# Side-chain replacements in a minibinder against a DUF861 protein

The starting design was an 81-residue helical minibinder, modelled against a DUF861 domain-containing protein from Alphaproteobacteria.

Target sequence: MNKLTLIKGSDRIASSELGEEFKANEPQGEPVAMIRSKDWREGPDAGVWECTPGKWKRAVKNAEFAHFVMGRCQFHHEDGTVLEIAAGDAVYFPAHTRGTWNVIETVRKTYFLLPLE

Starting design: MEEEEEFFREVYRRAAAGYRLSGEERREFRRYSRRNRELLAELAERLRAAKKEVAEKEDVQSDKFRALRKLYRLVEEARAQ

Here is the predicted structure of the unmutated complex.
Amino acid sequence: MNKLTLIKGSDRIASSELGEEFKANEPQGEPVAMIRSKDWREGPDAGVWECTPGKWKRAVKNAEFAHFVMGRCQFHHEDGTVLEIAAGDAVYFPAHTRGTWNVIETVRKTYFLLPLE
Amino acid sequence: MEEEEEFFREVYRRAAAGYRLSGEERREFRRYSRRNRELLAELAERLRAAKKEVAEKEDVQSDKFRALRKLYRLVEEARAQ
């Protein structure tokens, strides 16, 4: 039986509550972005993700819906498109979207990752 | 030749490939975890290293990383009992 999931005050959760910090993959120069994330729901996964400033490569195969609740960043899609993202913005990433994050101010997003087909 | 060692090795191999344990498999995992606390601690250490390695090579939102993290959480829960 599936239960409702509530992510309460996602913009106010302490960073330490989001779990262990990891270096972002394929970072470019400095600063090197660091990421924390925690699932509130498994299968499909939903949760909170936080990333400090830095430029690095997104390599997520799942389609993702993400609502940014903190900070500012850009997403540089491999096709040349650049999205400017700030708190309050939401983004749908189709499955197999590739590109580079440029995190300017520590960002936080609530996310929903769709299973691969 | 220990049954527990082979079980933990297989569970690790599946997580490293992105597979997550079902509800039944999690119950079996908990039973095995009570039988050999040292192997469970070894699995925890291996998972810590694997998560770090995968995070540096792939996105932390990748299937592999998420499967390893979920198994690590299950291991840590079992160790706390």

A binder loop carrying Asp59, Val60 and Gln61 lay across the target's Ile35, Trp49, Trp56, Ala59 and Val60. From the flanking helices, Lys51, Ala55 and Phe65 gathered around target Phe22. The binder's Arg20, Arg66, Arg69 and Lys70 formed salt bridges to an acidic target patch of Asp39, Glu42 and Asp45.

All structures and binding effects here were computed, not measured.

## Gln61 to Phe and Arg69 to Gln

With Gln61 to Phe and Arg69 to Gln, predicted affinity went up. Gln61 had hydrogen-bonded to target Glu64 and Lys109. Phe61 lay against both, kept target Trp49 and Val60, and reached Tyr111 and Leu113, a largely hydrophobic pocket that plausibly suited a ring. In helix 4, Gln69 gave up the arginine's bonds to target Ser37 and Asp39. Neither replacement was tested alone, and both were carried forward.

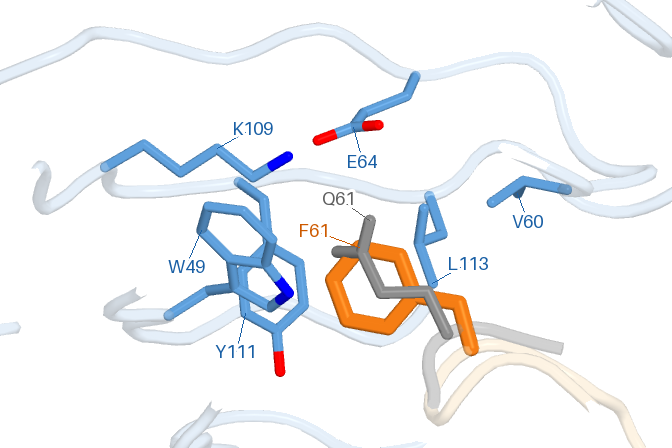
Gln61 to Phe, with the old side chain gray, the new one orange, and target Trp49, Val60, Glu64, Lys109, Tyr111 and Leu113 blue. Throughout, dashed lines are the polar contacts of just the one model drawn; the text goes by what most predictions agree on, which may be fewer bonds.

## Val60 to Tyr

This step changed binder Val60 to Tyr, and computed affinity fell far below that of the best design so far. The loop valine had rested on target Ile35. Tyrosine also reached Ser37 and Trp49, while binder Asp63 lost a salt bridge to target Lys61. The bulkier ring may have shifted the loop unfavorably.

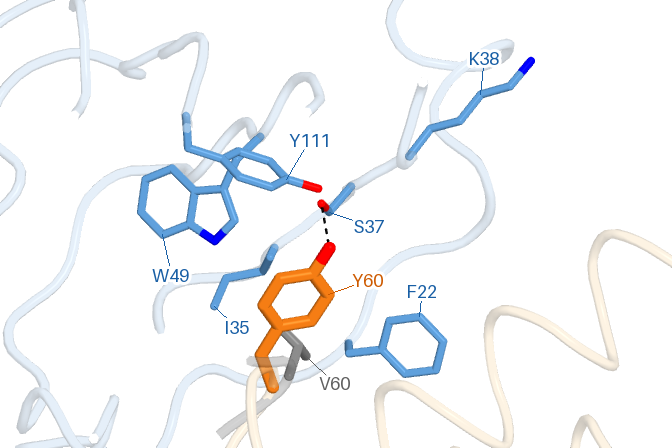
Binder Val60 to Tyr, near target Ile35, Ser37 and Trp49.

## Arg48 to Lys and Lys70 to Arg

The variant with Arg48 to Lys and Lys70 to Arg was predicted to associate less readily. In helix 3, Lys48 lost the arginine's salt bridge to target Glu20. In helix 4, Arg70 kept bridges to target Asp39 and Asp45 and added Glu42. Conserving charge did not conserve the contacts, perhaps because the two side chains differ in reach and shape.

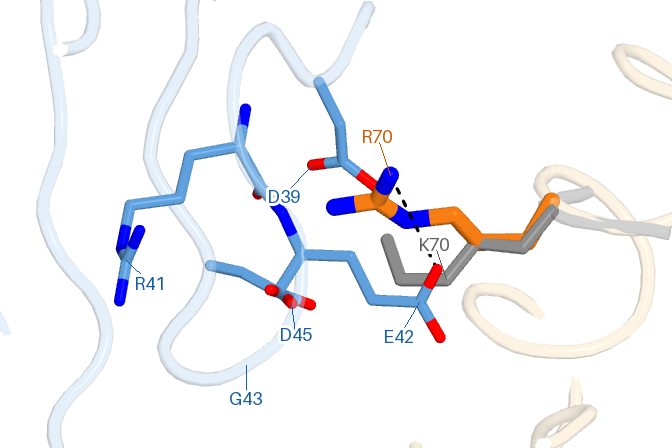
Lys70 to Arg, beside target Asp39, Glu42 and Asp45.

## Lys57 to Gln and Phe61 to Trp

With Lys57 to Gln and Phe61 to Trp, modelled recognition of the target was much poorer. Position 57, in helix 3, lost only a glancing contact with target Asn25. Trp61 kept the pocket's hydrophobic residues but no longer met target Glu64 or Lys109, suggesting that the larger ring fitted less well.

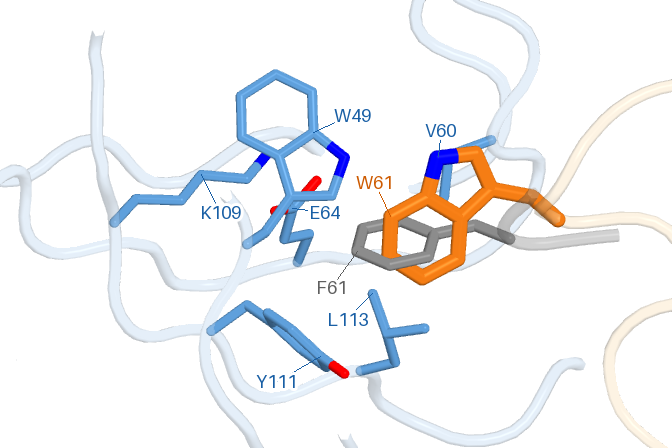
Phe61 to Trp, among target Trp49, Glu64, Lys109 and Tyr111.

## Arg20 to Pro and Arg73 to Ala

The sequence containing Arg20 to Pro and Arg73 to Ala was predicted to bind more loosely. Loop residue 20 lost its salt bridge to target Asp45. In helix 4, position 73 stopped brushing target Asp39, and Lys70 lost its bridge to that residue. Removing positive charge beside an acidic patch was a likely cost.

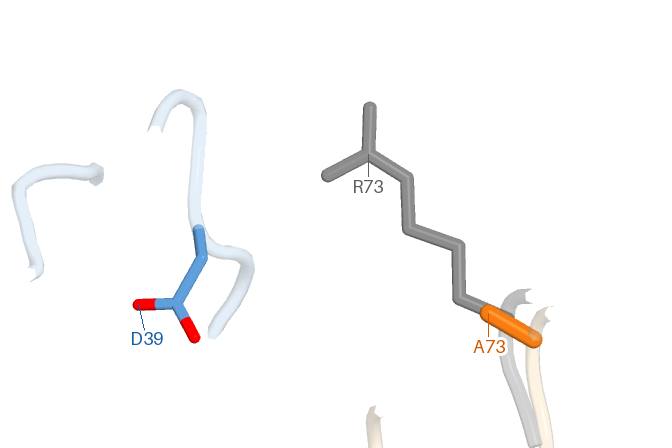
Arg73 to Ala, near target Asp39.

## Phe61 to Tyr and Lys70 to Leu

Under Phe61 to Tyr and Lys70 to Leu, predicted affinity went down sharply. The variant could not be placed reliably, so its contacts were unknown. Tyrosine added a hydroxyl to the ring that had filled the pocket, and leucine could not replace the lysine's salt bridges to target Asp39 and Asp45. Either could have been responsible.

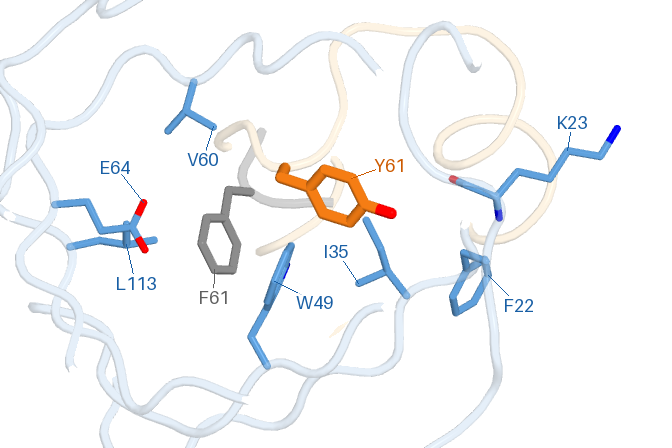
Phe61 to Tyr, laid onto the earlier design's pose near target Trp49, Val60 and Glu64.

## Lys51 to Met and Arg66 to Leu

This step combined Lys51 to Met with Arg66 to Leu, and computed affinity rose. Met51, in helix 3, lay against target Phe22 as lysine had, but without a charge. Leu66, in helix 4, gave up bonds to target Asp45 and Asn62 and only grazed Asp39, Asp45 and Leu113. Binder Gln69 gained a hydrogen bond to target Ser37. Uncharged side chains may have been easier to bury, though the contacts did not clearly explain the gain. Both replacements were kept.

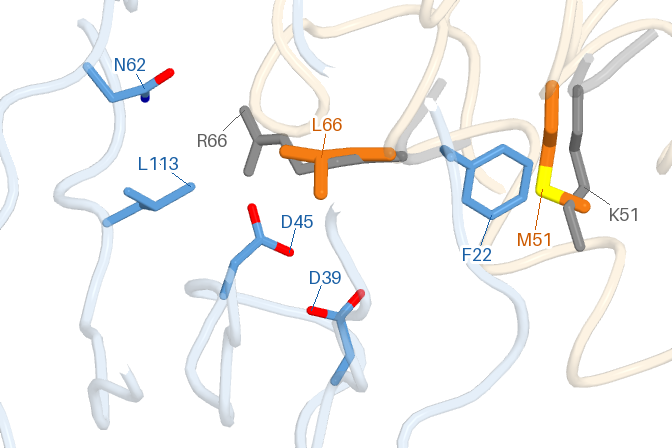
Arg66 to Leu and Lys51 to Met, with target Phe22, Asp45, Asn62 and Leu113.

## Arg20 to Tyr and Asp59 to Val

In the variant with Arg20 to Tyr and Asp59 to Val, predicted recognition was far poorer than in the best design so far. No trustworthy arrangement of the complex emerged. Arg20 had bonded to target Asp45 and the Glu42 backbone, while Asp59 had rested on target Ala59 and Val60. Losing the arginine's charge was one possible cause.

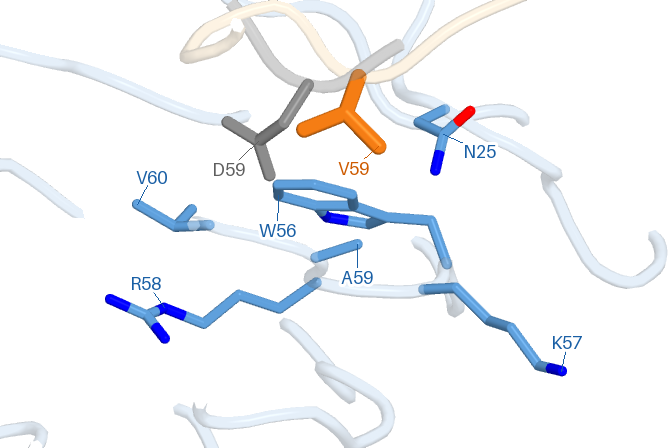
Asp59 to Val, superimposed on the earlier design's pose beside target Trp56, Ala59 and Val60.

## Asp59 to Gly and Arg73 to Asn

The sequence containing Asp59 to Gly and Arg73 to Asn was expected to bind about as tightly. Gly59 lost target Ala59 and Val60 and merely skimmed Asn25. Asn73 hydrogen-bonded to target Asp39, where arginine had engaged that residue's backbone and Lys38. The effects may have been small or may have cancelled. Neither replacement was kept.

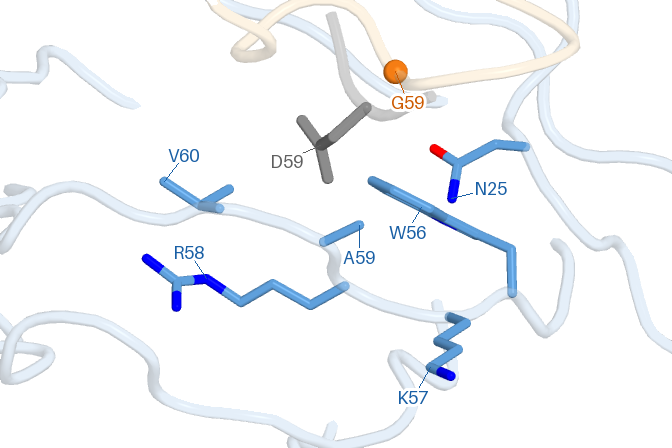
Asp59 to Gly, near target Asn25, Ala59 and Val60.

## Arg27 to Glu

Under Arg27 to Glu, predicted affinity held steady. Neither side chain at this helix 2 position made lasting contact with the target, which probably explained why reversing the charge mattered little. Arg27 stayed.

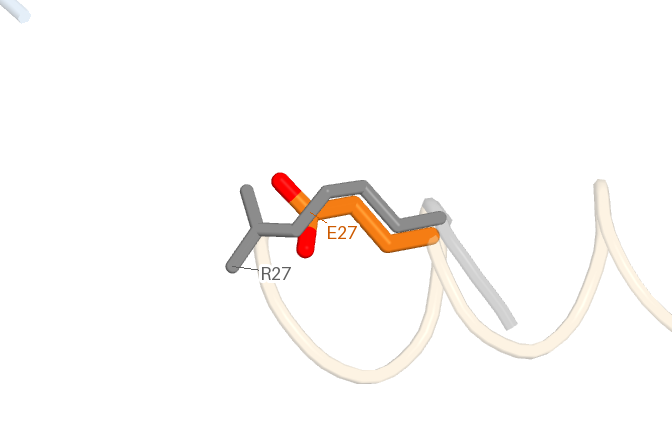
Arg27 to Glu, with no target residue close enough to be drawn.

## Tyr72 to Arg

Next came Tyr72 to Arg, which raised computed affinity. The tyrosine in helix 4 had scarcely reached target Glu20, whereas arginine hydrogen-bonded to the backbone of target Ser37. Binder Leu66 settled against target Leu113, and Gln69 against target Lys38 and Asp39, although Gln69 and Arg73 lost hydrogen bonds to the target backbone. A long, flexible hydrogen-bond donor seemed to seat the helix better, and it was carried forward.

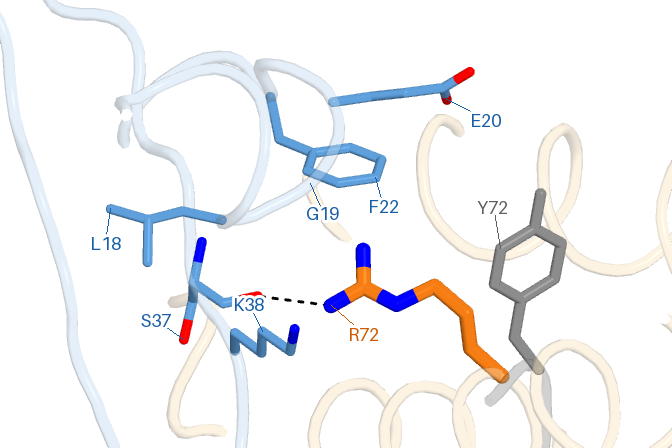
Tyr72 to Arg, beside target Glu20, Ser37 and Lys38.

## Asp59 to Ser and Val60 to Thr

With Asp59 to Ser and Val60 to Thr in the binder loop, modelled recognition was much poorer. Ser59 lost a backbone hydrogen bond to target Ala59 and close contact with that stretch. Thr60 still met target Ile35, but brought a hydroxyl to a hydrophobic surface. Since glycine at 59 had been tolerated in another pairing, threonine was a reasonable but unproven suspect.

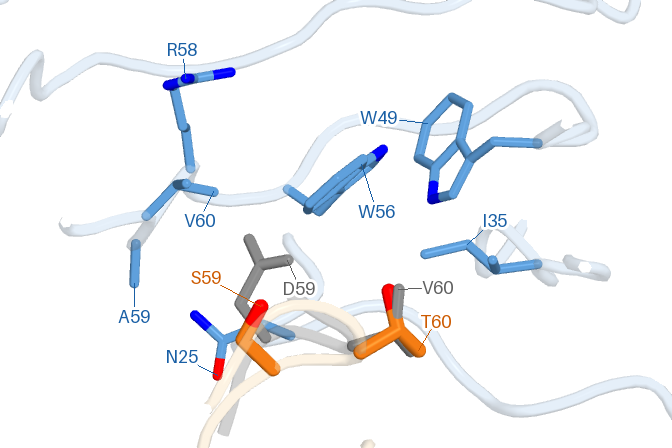
Binder Asp59 to Ser and Val60 to Thr, with target Asn25, Ile35 and Ala59.

## Arg73 to His

The Arg73 to His variant was predicted to associate less readily than the best design so far. Histidine stayed against target Asp39 and Arg41 and hydrogen-bonded to Asp39, but lacked the arginine's salt bridge to Glu42. Binder Glu56 also lost its bridge to target Lys23. Charge may have helped here, though the earlier asparagine variant suggested it was not always needed.

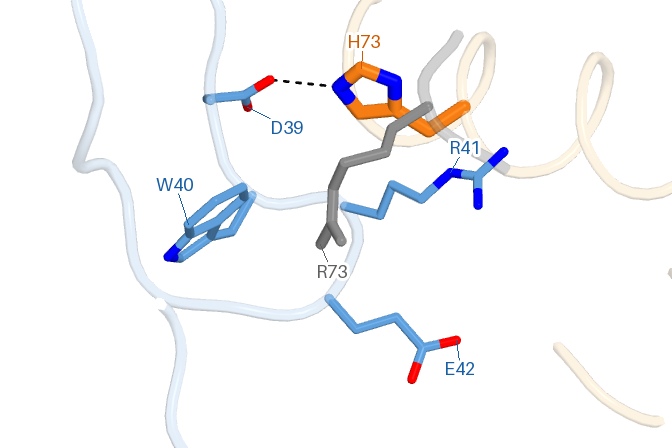
Arg73 to His, near target Asp39, Arg41 and Glu42.

## Glu58 to Arg and Gln69 to Asn

The sequence containing Glu58 to Arg and Gln69 to Asn was predicted to bind far more loosely. Its position on the target was uncertain. Loop residue Glu58 had only brushed target Asn25, whereas Gln69 had hydrogen-bonded to target Ser37 and lain along Lys38 and Asp39. The shorter amide may have fallen short, or the charge reversal may have disturbed the loop.

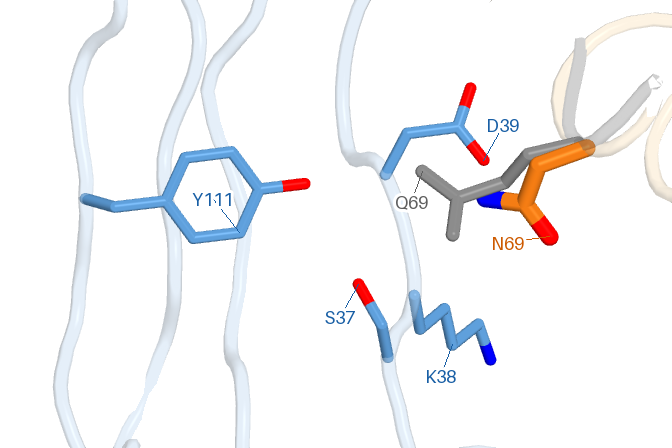
Gln69 to Asn, laid onto the earlier design's pose by target Ser37, Lys38 and Asp39.

## Arg26 to Lys and Gln69 to Ala

Under Arg26 to Lys and Gln69 to Ala, computed affinity went down. Lys26, in helix 2, kept the salt bridge to target Glu42 but lost the close packing. Ala69 no longer engaged the target, so losing the glutamine's hold on target Ser37 through Asp39 probably contributed.

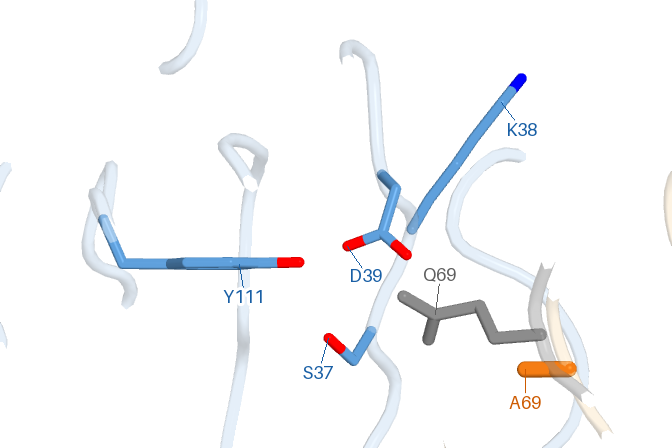
Gln69 to Ala, with target Ser37, Lys38, Asp39 and Tyr111.

## Phe65 to Glu and Arg73 to Ala

This step paired Phe65 to Glu with Arg73 to Ala, and predicted affinity was greatly lowered. No dependable model of the complex resulted. Phe65, in helix 4, had leaned on target Phe22, an unpromising partner for a carboxylate. Alanine also removed the side chain that had bridged to target Glu42, so both replacements could have hurt.

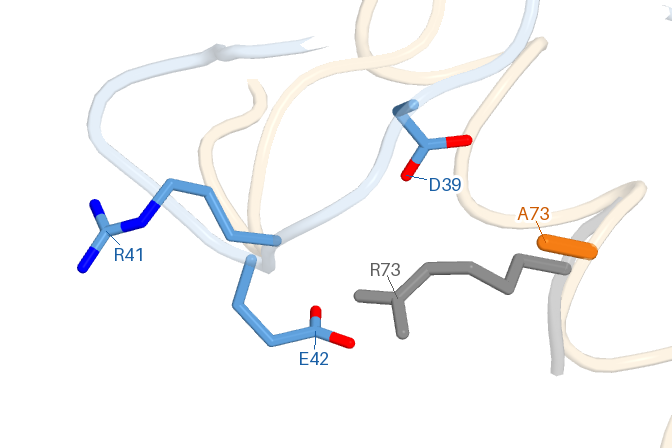
Arg73 to Ala, overlaid on the earlier design's pose near target Asp39, Arg41 and Glu42.

## Arg20 to Met and Arg48 to Met

In the variant with Arg20 to Met and Arg48 to Met, modelled recognition was far poorer. Met48 kept contact with target Glu20 and added Phe22, but Met20 could not form the salt bridge to target Asp45. Binder Gln69 also withdrew from target Lys38 and Asp39. Every variant lacking Arg20 fared worse, hinting that its bridge mattered, although each carried a second replacement.

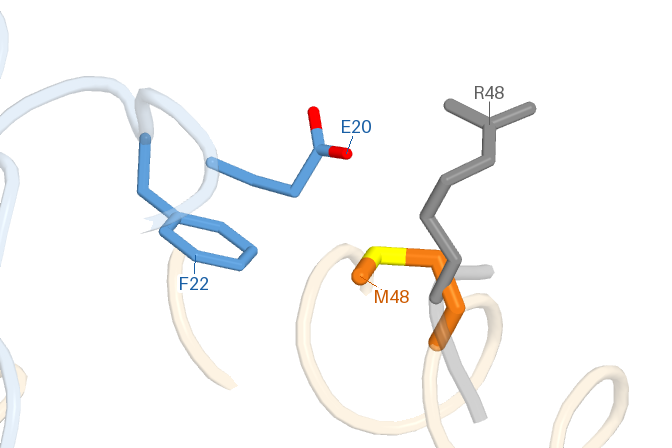
Arg48 to Met, beside target Glu20 and Phe22.

## The final design

The best design overall carried Lys51 to Met, Gln61 to Phe, Arg66 to Leu, Arg69 to Gln and Tyr72 to Arg. It was predicted to bind far better than the starting design, with a confidently modelled interface.

Final sequence: MEEEEEFFREVYRRAAAGYRLSGEERREFRRYSRRNRELLAELAERLRAAMKEVAEKEDVFSDKFLALQKLRRLVEEARAQ

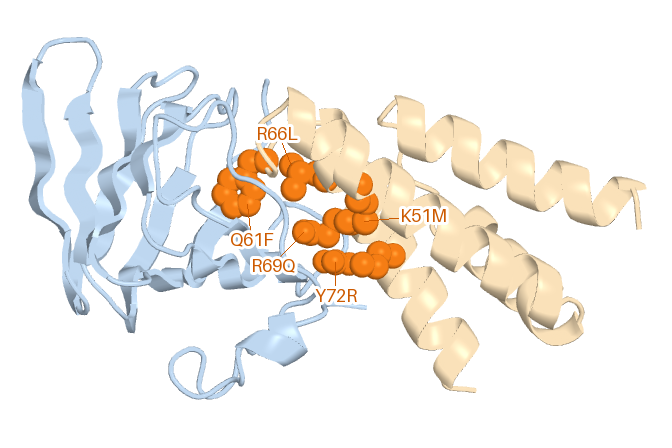
The whole final complex, with the target pale blue, the binder pale orange and side chains that differ from the start as orange spheres.

## What the predictions favored

The predictions favored a hydrophobic center: binder Phe61 in the pocket lined by target Trp49, Tyr111 and Leu113, a compact Val60 on target Ile35, and Met51 and Phe65 against target Phe22. Along helix 4, they favored nonpolar Leu66 near target Leu113, with Gln69 and Arg72 long enough to hydrogen-bond to target Ser37. Positive side chains at binder positions 20, 26, 70 and 73 complemented target Asp39, Glu42 and Asp45.

They disfavored larger or more polar side chains at binder positions 60 and 61, an acid at 65, anything shorter than glutamine at 69, histidine at 73, and loss of charge at 20 or 70. Among these positions, only 60, 72 and 73 were changed alone, so the other preferences were inferred from paired replacements.